The starting design is a 118-residue nanobody that sits with all three of its CDR loops against the target, a cupin type-2 domain-containing protein. Structures and binding outcomes here are all computed by a model, and none is measured.

Target sequence: METVELHPKGWGYEKWIVNTDEYCGKLLFFEEGKRCSWHYHKLKDETFYLQSGKMLLYYGDSDDLNLAKDRILEPGDKFHIYRGLRHQMVAVEPSELFEFSTQHFEDDSYRVIKGD

Starting nanobody: QVQLVESGGGLVRPGGSLRLSCAASGSIERFLSMGWYRQAPGKQRELVARIYKNGVTVYADSVKGRFTISRDNAKNAVYLQMNSLKPEDTAVYYCNAGDLQDPDIEYWGQGTQVTVSS

In silico complex, binder last:
């Protein structure tokens, strides 16, 4: 039986459920009012699925957060984060977000603006 | 650099209404969110209401249905309409804003007193 890795973050935590050369699954928990970085990936293709809570998603094709589009995610919603898409999640309520993606690499996160 | 100035506090009887205003010295479009906190004597500061850049709002359970937060980007202001006021709403009310670009940057006003008593 393998143990799920838990990674503390300034905004909550990540549970790393699986990461193979074919797919990756994570559970992200966000505390109310907290946000991750405004960032993008060059290798990872991912889809978010909101299990509980309420989240504000900013996204766009440029580094300028002021030009970002926004969208509210409610439980049951999903959103595709294609390669290169800048994005930032903000938790309006305590939130559980699943990430389904291709393989995760530690050096594939290009932060433009730091998170909590 | 950005200043937040509250106004609209005062003394009011139970069941009355007040409207708080928070004026920012610059554009509020630079903020991820703005909100109102309150602190009664001997108690911890607590969130009352918050409004995000896209218009999403959050309310404390104790004020839902009685208070409404709103904002006016043209006037660089956020408002708290407080209806059906109760003695337990007595507190200093503080305006707060979180920076869009840097989560370590918060702005606080100096507060405005709201007193609800017979």
């Amino acid at each position: 039986m393998e143990t799920v890795e838990l990674h503390p973050k300034g905004w909550g935590y990540e549970k790393w459920i699986v990461n193979t050369d074919e797919y990756c699954g994570k559970l992200l928990f966000f505390e109310e009012g907290k946000r991750c970085s405004w960032h993008y990936h060059k290798l990872k293709d991912e889809t978010f699925y909101l299990q509980s809570g309420k989240m504000l998603l900013y996204y766009g094709d440029s580094d300028d957060l002021n030009l970002a589009k926004d969208r509210i995610l409610e439980p049951g919603d999903k959103f595709h984060i294609y390669r290169g898409l800048r994005h930032q999640m903000v938790a309006v309520e305590p939130s559980e977000l699943f990430e389904f993606s291709t393989q995760h690499f530690e050096d594939d996160s290009y932060r433009v603006i730091k998170g909590d | 650099q950005v200043q937040l100035v509250e106004s609209g506090g005062g003394l009011v009887r139970p069941g009355g209404s007040l409207r708080l205003s928070c004026a920012a010295s610059g554009s509020i479009e630079r903020f991820l969110s703005m909100g109102w906190y309150r602190q009664a004597p001997g108690k911890q500061r607590e969130l009352v209401a918050r409004i995000y850049k896209n218009g999403v709002t959050v309310y404390a359970d104790s004020v839902k249905g009685r208070f409404t937060i709103s904002r006016d980007n043209a006037k660089n202001a956020v408002y708290l309409q407080m209806n059906s006021l109760k003695p337990e709403d007595t507190a200093v009310y503080y305006c707060n804003a979180g920076d869009l670009q840097d989560p370590d940057i918060e702005y606080w006003g100096q507060g405005t007193q709201v007193t609800v008593s017979s």

Numbering runs sequentially along each chain and follows no antibody scheme. From CDR1, Leu32 rests against the target's Arg35, Tyr58 and Val90. From CDR2, Tyr52, Asn54, Val56 and Val58 cover a mostly nonpolar patch formed by the target's Leu56, Asp70, Ile72 and Val92. In CDR3, Asp99 and Leu100 make backbone hydrogen bonds to the target's Arg35, Pro103 lies between that arginine and the target's C-terminal tail, and Asp104 forms a salt bridge with the tail's Lys114. This design is the current lead until a variant beats it.

## Variant 1

L32I+D99P+P103Y is predicted to reduce affinity sharply compared with the current lead. The model finds no reliable placement, so only the old contacts can guide us. Isoleucine branches closer to the backbone than Leu32, proline constrains the backbone that bonded to the target's Arg35, and tyrosine is much bulkier than Pro103. Any of these could be responsible.

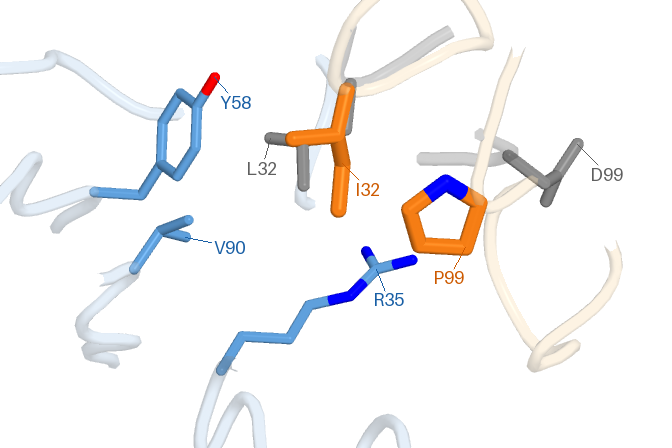
L32I and D99P, laid onto the lead's pose near target Arg35, Tyr58 and Val90, with old side chains gray, new ones orange and target residues blue. In every panel, a dashed line is a polar contact in that particular model; some don't hold up in repeat predictions, and the text doesn't count them.

## Variant 2

For this binder, L32K+P103D is expected to hinder binding severely, and its pose is uncertain. Both mutations put charge where nonpolar side chains touched the target. Lys32 may be repelled by the target's Arg35, and Asp103 by its Asp116.

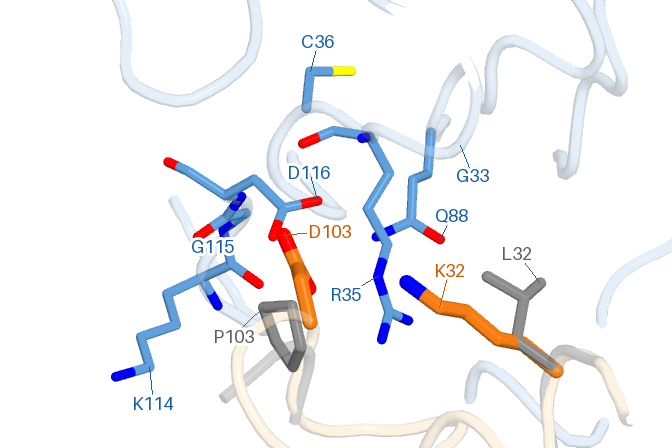
L32K and P103D, laid onto the lead's pose near target Arg35, Lys114 and Asp116.

## Variant 3

In the Y52N+N54D variant, predicted binding is far weaker than in the current lead, with no dependable pose. Tyr52 covered the target's Leu56 and Val92, which a small amide would do poorly. Asp54 would also bring a negative charge up to the target's Asp70, a plausible repulsion.

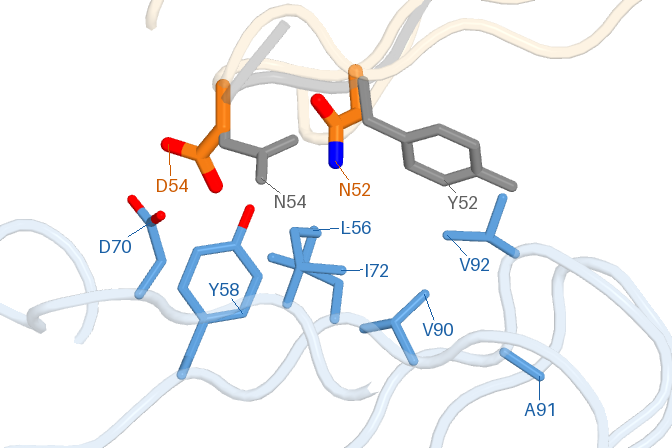
Y52N and N54D, laid onto the lead's pose near target Leu56, Asp70 and Val92.

## Variant 4

D99H+P103N is predicted to lower affinity greatly, and the complex is left unresolved. Both residues met the target's Arg35. Losing a nearby negative charge and proline's rigidity together may unsettle CDR3 there.

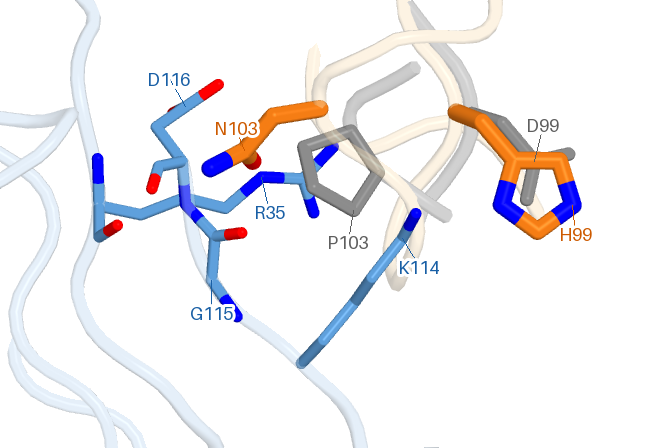
D99H and P103N, laid onto the lead's pose near target Arg35 and Lys114 to Asp116.

## Variant 5

L32Y+Y52R hinders modelled binding badly, and the nanobody cannot be placed with confidence. Arg52 would carry a charge onto the target's nonpolar Leu56 and Val92, while Tyr32 adds bulk and a hydroxyl near the target's Val90. Their effects cannot be separated.

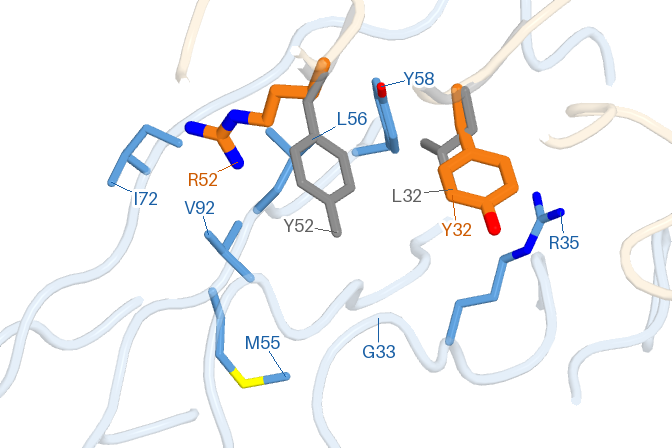
L32Y and Y52R, laid onto the lead's pose near target Arg35, Leu56, Tyr58 and Val92.

## Variant 6

With V56R+P103E, computed binding is much weaker than in the current lead, and no trustworthy pose emerges. The binder's Val56 touched the target's Ile72 and Val92, unlikely partners for an arginine. Glu103 gives up the proline ring and adds an acid near the target's Asp116.

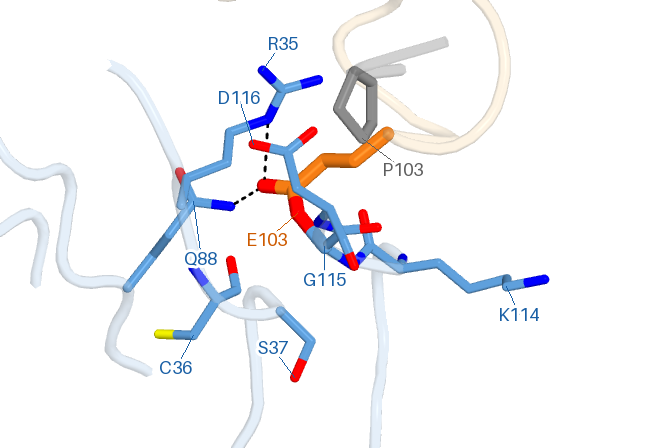
P103E near target Arg35 and Lys114 to Asp116.

## Variant 7

R30S+L32F+V56T is predicted to enhance affinity over the current lead. Position 30 makes no lasting contact before or after. Phe32 keeps the target's Arg35 and Val90 but leaves its Tyr58, and Thr56 only grazes the patch that valine rested on.

Elsewhere, the binder's Lys53 gains a hydrogen bond to the target's Asn66, and Asn54 gains contact and a backbone hydrogen bond with the target's Tyr58, while Tyr52 loses the target's Val92. An aromatic ring can lie favorably against arginine, and CDR2 seems to settle differently, but no single mutation can take the credit. All three carry forward as the current lead.

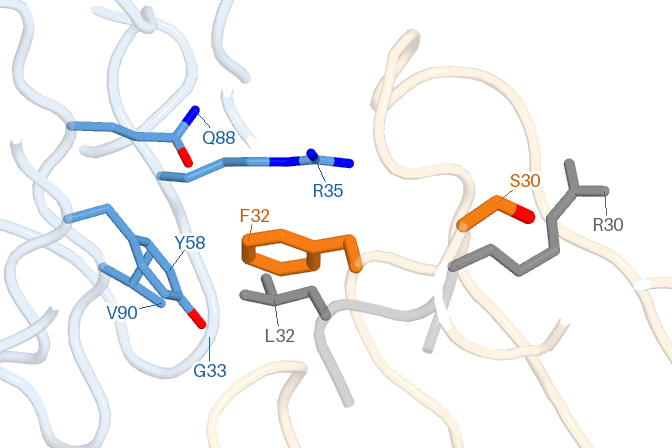
L32F and R30S, with target Arg35, Tyr58 and Val90.

## Variant 8

R50Y+Y52T+N54M is expected to hinder binding severely and yields no reliable pose. In the current lead, Arg50 forms a salt bridge with the target's Glu32, Tyr52 covers its Leu56 and Val90, and Asn54 hydrogen-bonds to its Asp70. The replacements remove the charge, the ring and the amide that support those contacts.

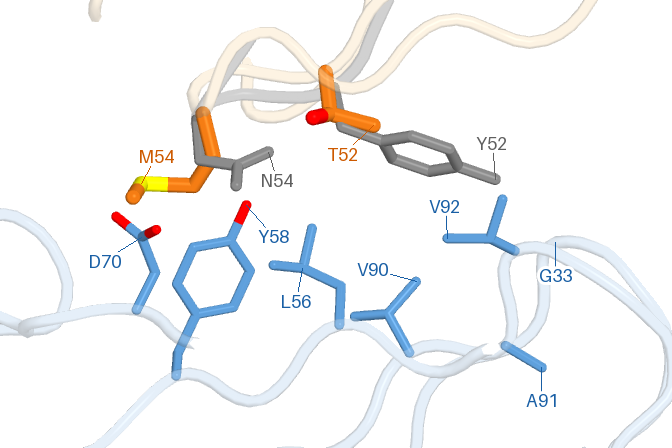
Y52T and N54M, laid onto the lead's pose near target Leu56, Asp70 and Val90.

## Variant 9

In the R50K+Y52F+L100F variant, predicted binding is weaker than in the current lead. Phe52 keeps tyrosine's partners and adds the target's Val92. Phe100 keeps its backbone bond to the target's Arg35 and spreads from Leu65 onto Tyr58 and Asn66.

However, the shorter Lys50 loses the salt bridge to the target's Glu32 and just brushes Gly33. The bond from the binder's Lys53 to Asn66 also disappears, as do Asn54's contacts with the target's Tyr58. The polar losses seem to outweigh the added nonpolar contact.

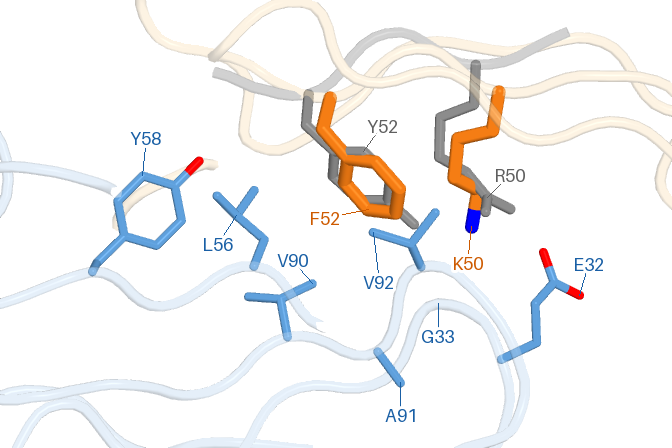
R50K and Y52F near target Glu32, Leu56, Val90 and Val92.

## Variant 10

K53V+D99A+D104V is predicted to reduce affinity steeply, leaving the pose in doubt. Valines can replace neither Lys53's hydrogen bond to the target's Asn66 nor Asp104's salt bridge to its Lys114. Ala99 also removes an acid near the target's Arg35, so the loss may have several causes.

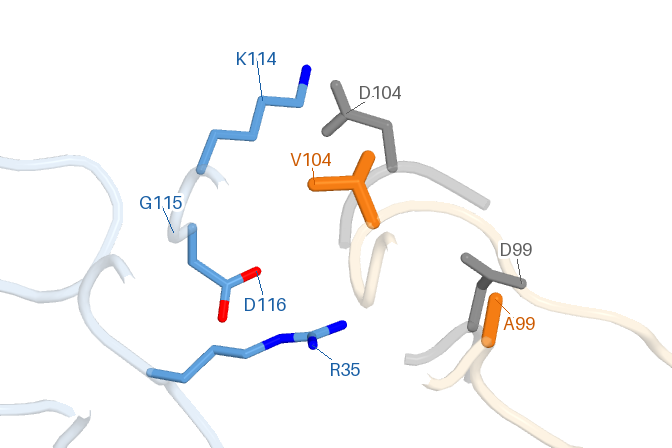
D99A and D104V, laid onto the lead's pose near target Arg35 and Lys114.

## Variant 11

F32L+D99N greatly hinders modelled binding, with no convincing placement. Both positions touched the target's Arg35. Because the starting design held a pose with Leu32, suspicion falls on the lost charge of Asp99, even though its bond to Arg35 is a backbone one. The pair does not isolate that effect.

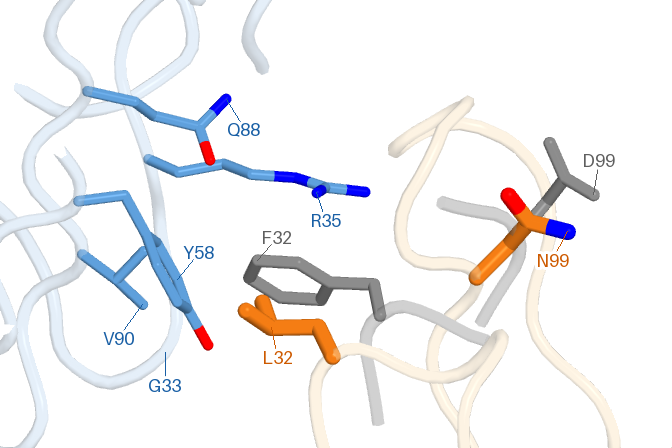
F32L and D99N near target Arg35, Tyr58 and Val90.

## Variant 12

With V58F+Q101Y, computed binding is stronger than in the current lead. The binder's Val58 only skimmed the target's Glu32 and Val92, whereas Phe58 lies against both and reaches Glu93. Tyr101 keeps glutamine's contact with the target's Ile113 and adds a hydrogen bond to its Asn66, and Tyr52 regains the target's Val92. The larger rings probably fill space left open before. Both mutations join the current lead.

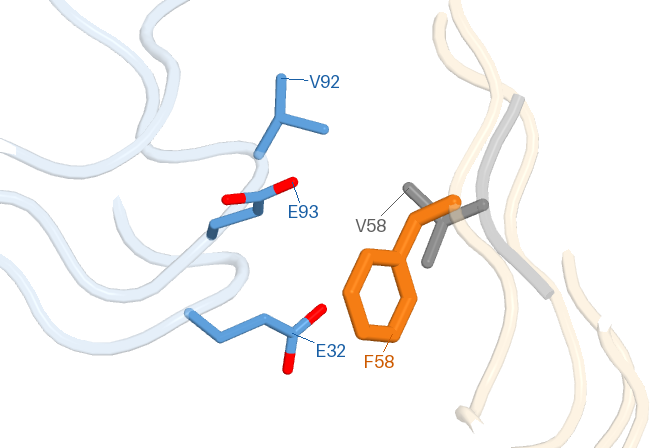
V58F near target Glu32, Val92 and Glu93.

## Variant 13

Y52E+D99E is predicted to cut affinity drastically, and the pose becomes unreliable. Glutamate is a poor chemical match for the target's Leu56, Val90 and Val92, which Tyr52 covered. Glu99 keeps its charge, so either its extra length matters or position 52 accounts for the loss.

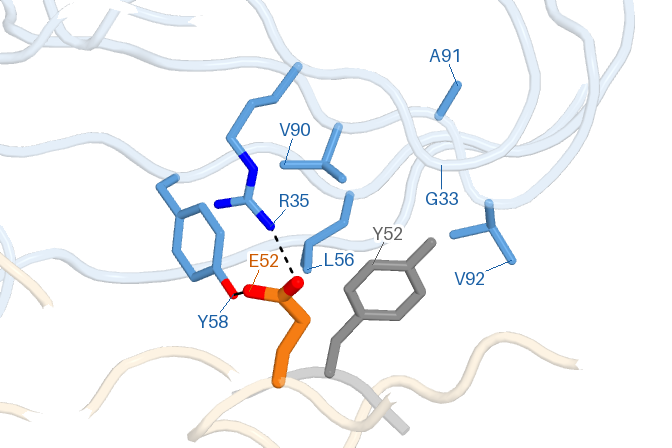
Y52E near target Leu56, Val90 and Val92.

## Variant 14

For this binder, K53M+Y101Q is expected to hinder binding. Met53 finds the target's Tyr58 and Leu65, and Gln101 still touches its Ile113, but both positions lose their hydrogen bonds to the target's Asn66. That helix residue appears to reward polar partners more than the new nonpolar contacts repay.

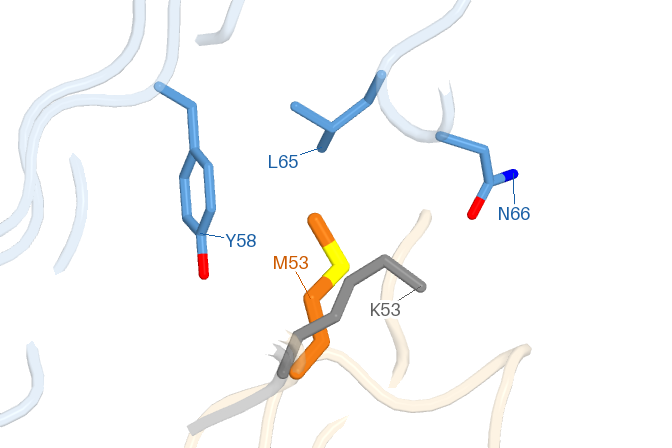
K53M near target Tyr58, Leu65 and Asn66.

## Variant 15

In the S33A+G98E variant, predicted binding is stronger than in the current lead. Neither original residue had a lasting contact. Ala33 still has none, and Glu98 only brushes the target's Arg35, so contacts explain little. Charge attraction or steadier loops may contribute. Both mutations carry forward.

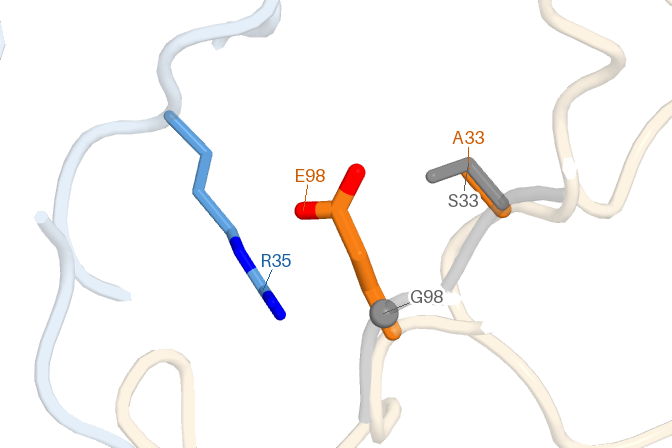
G98E and S33A, with target Arg35.

## Variant 16

R50Y+N54M is predicted to reduce affinity sharply, with no credible pose. As in variant 8, the side chains that bonded to the target's Glu32 and Asp70 are gone. Keeping Tyr52 does not rescue the design, which suggests that at least one of these polar pairings is important.

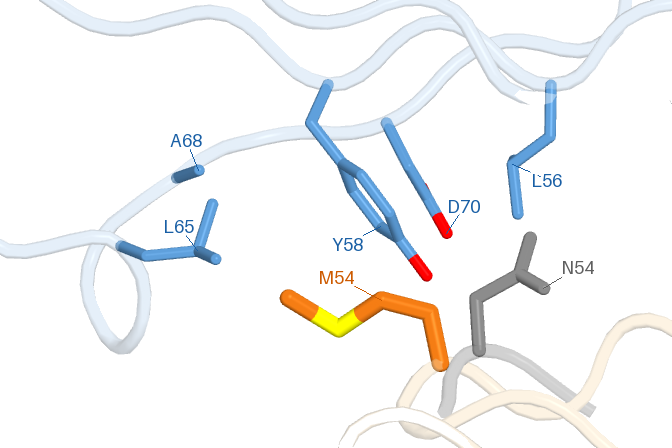
N54M near target Leu56, Tyr58 and Asp70.

## What the predictions favor

The best design is variant 15, which carries R30S+L32F+S33A+V56T+V58F+G98E+Q101Y. It is predicted to bind far better than the start, with a confidently modelled interface.

Its sequence: QVQLVESGGGLVRPGGSLRLSCAASGSIESFFAMGWYRQAPGKQRELVARIYKNGTTFYADSVKGRFTISRDNAKNAVYLQMNSLKPEDTAVYYCNAEDLYDPDIEYWGQGTQVTVSS

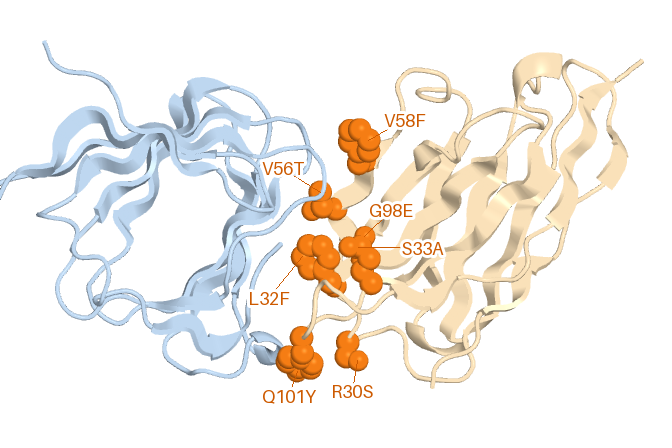
The final complex, with the target pale blue, the binder pale orange and side chains that differ from the start as orange spheres.

Since every variant combines mutations, preferences at single positions remain inferences. The predictions favor aromatic rings at binder positions 32, 52 and 58, covering the target's Arg35, Leu56, Val90 and Val92 and reaching Glu93. Thr56 rests on the target's Ile72 and Val92. Around this patch, they favor matched polar partners: Arg50 for the target's Glu32, Lys53 for its Asn66 and Asn54 for its Asp70.

In CDR3, they favor keeping Asp99, Leu100 and Pro103 around the target's Arg35, with Asp102 and Asp104 forming salt bridges to its Lys114. Tyr101 lies against the target's Ile113, though its hydrogen bond to Asn66 is absent from the final model.

They disfavor placing charges on the nonpolar patch, shrinking the ring at position 52, and trading polar bonds for extra nonpolar contact. Every variant that replaces Asp99 or Pro103 is predicted to bind far worse, so both are best left in place.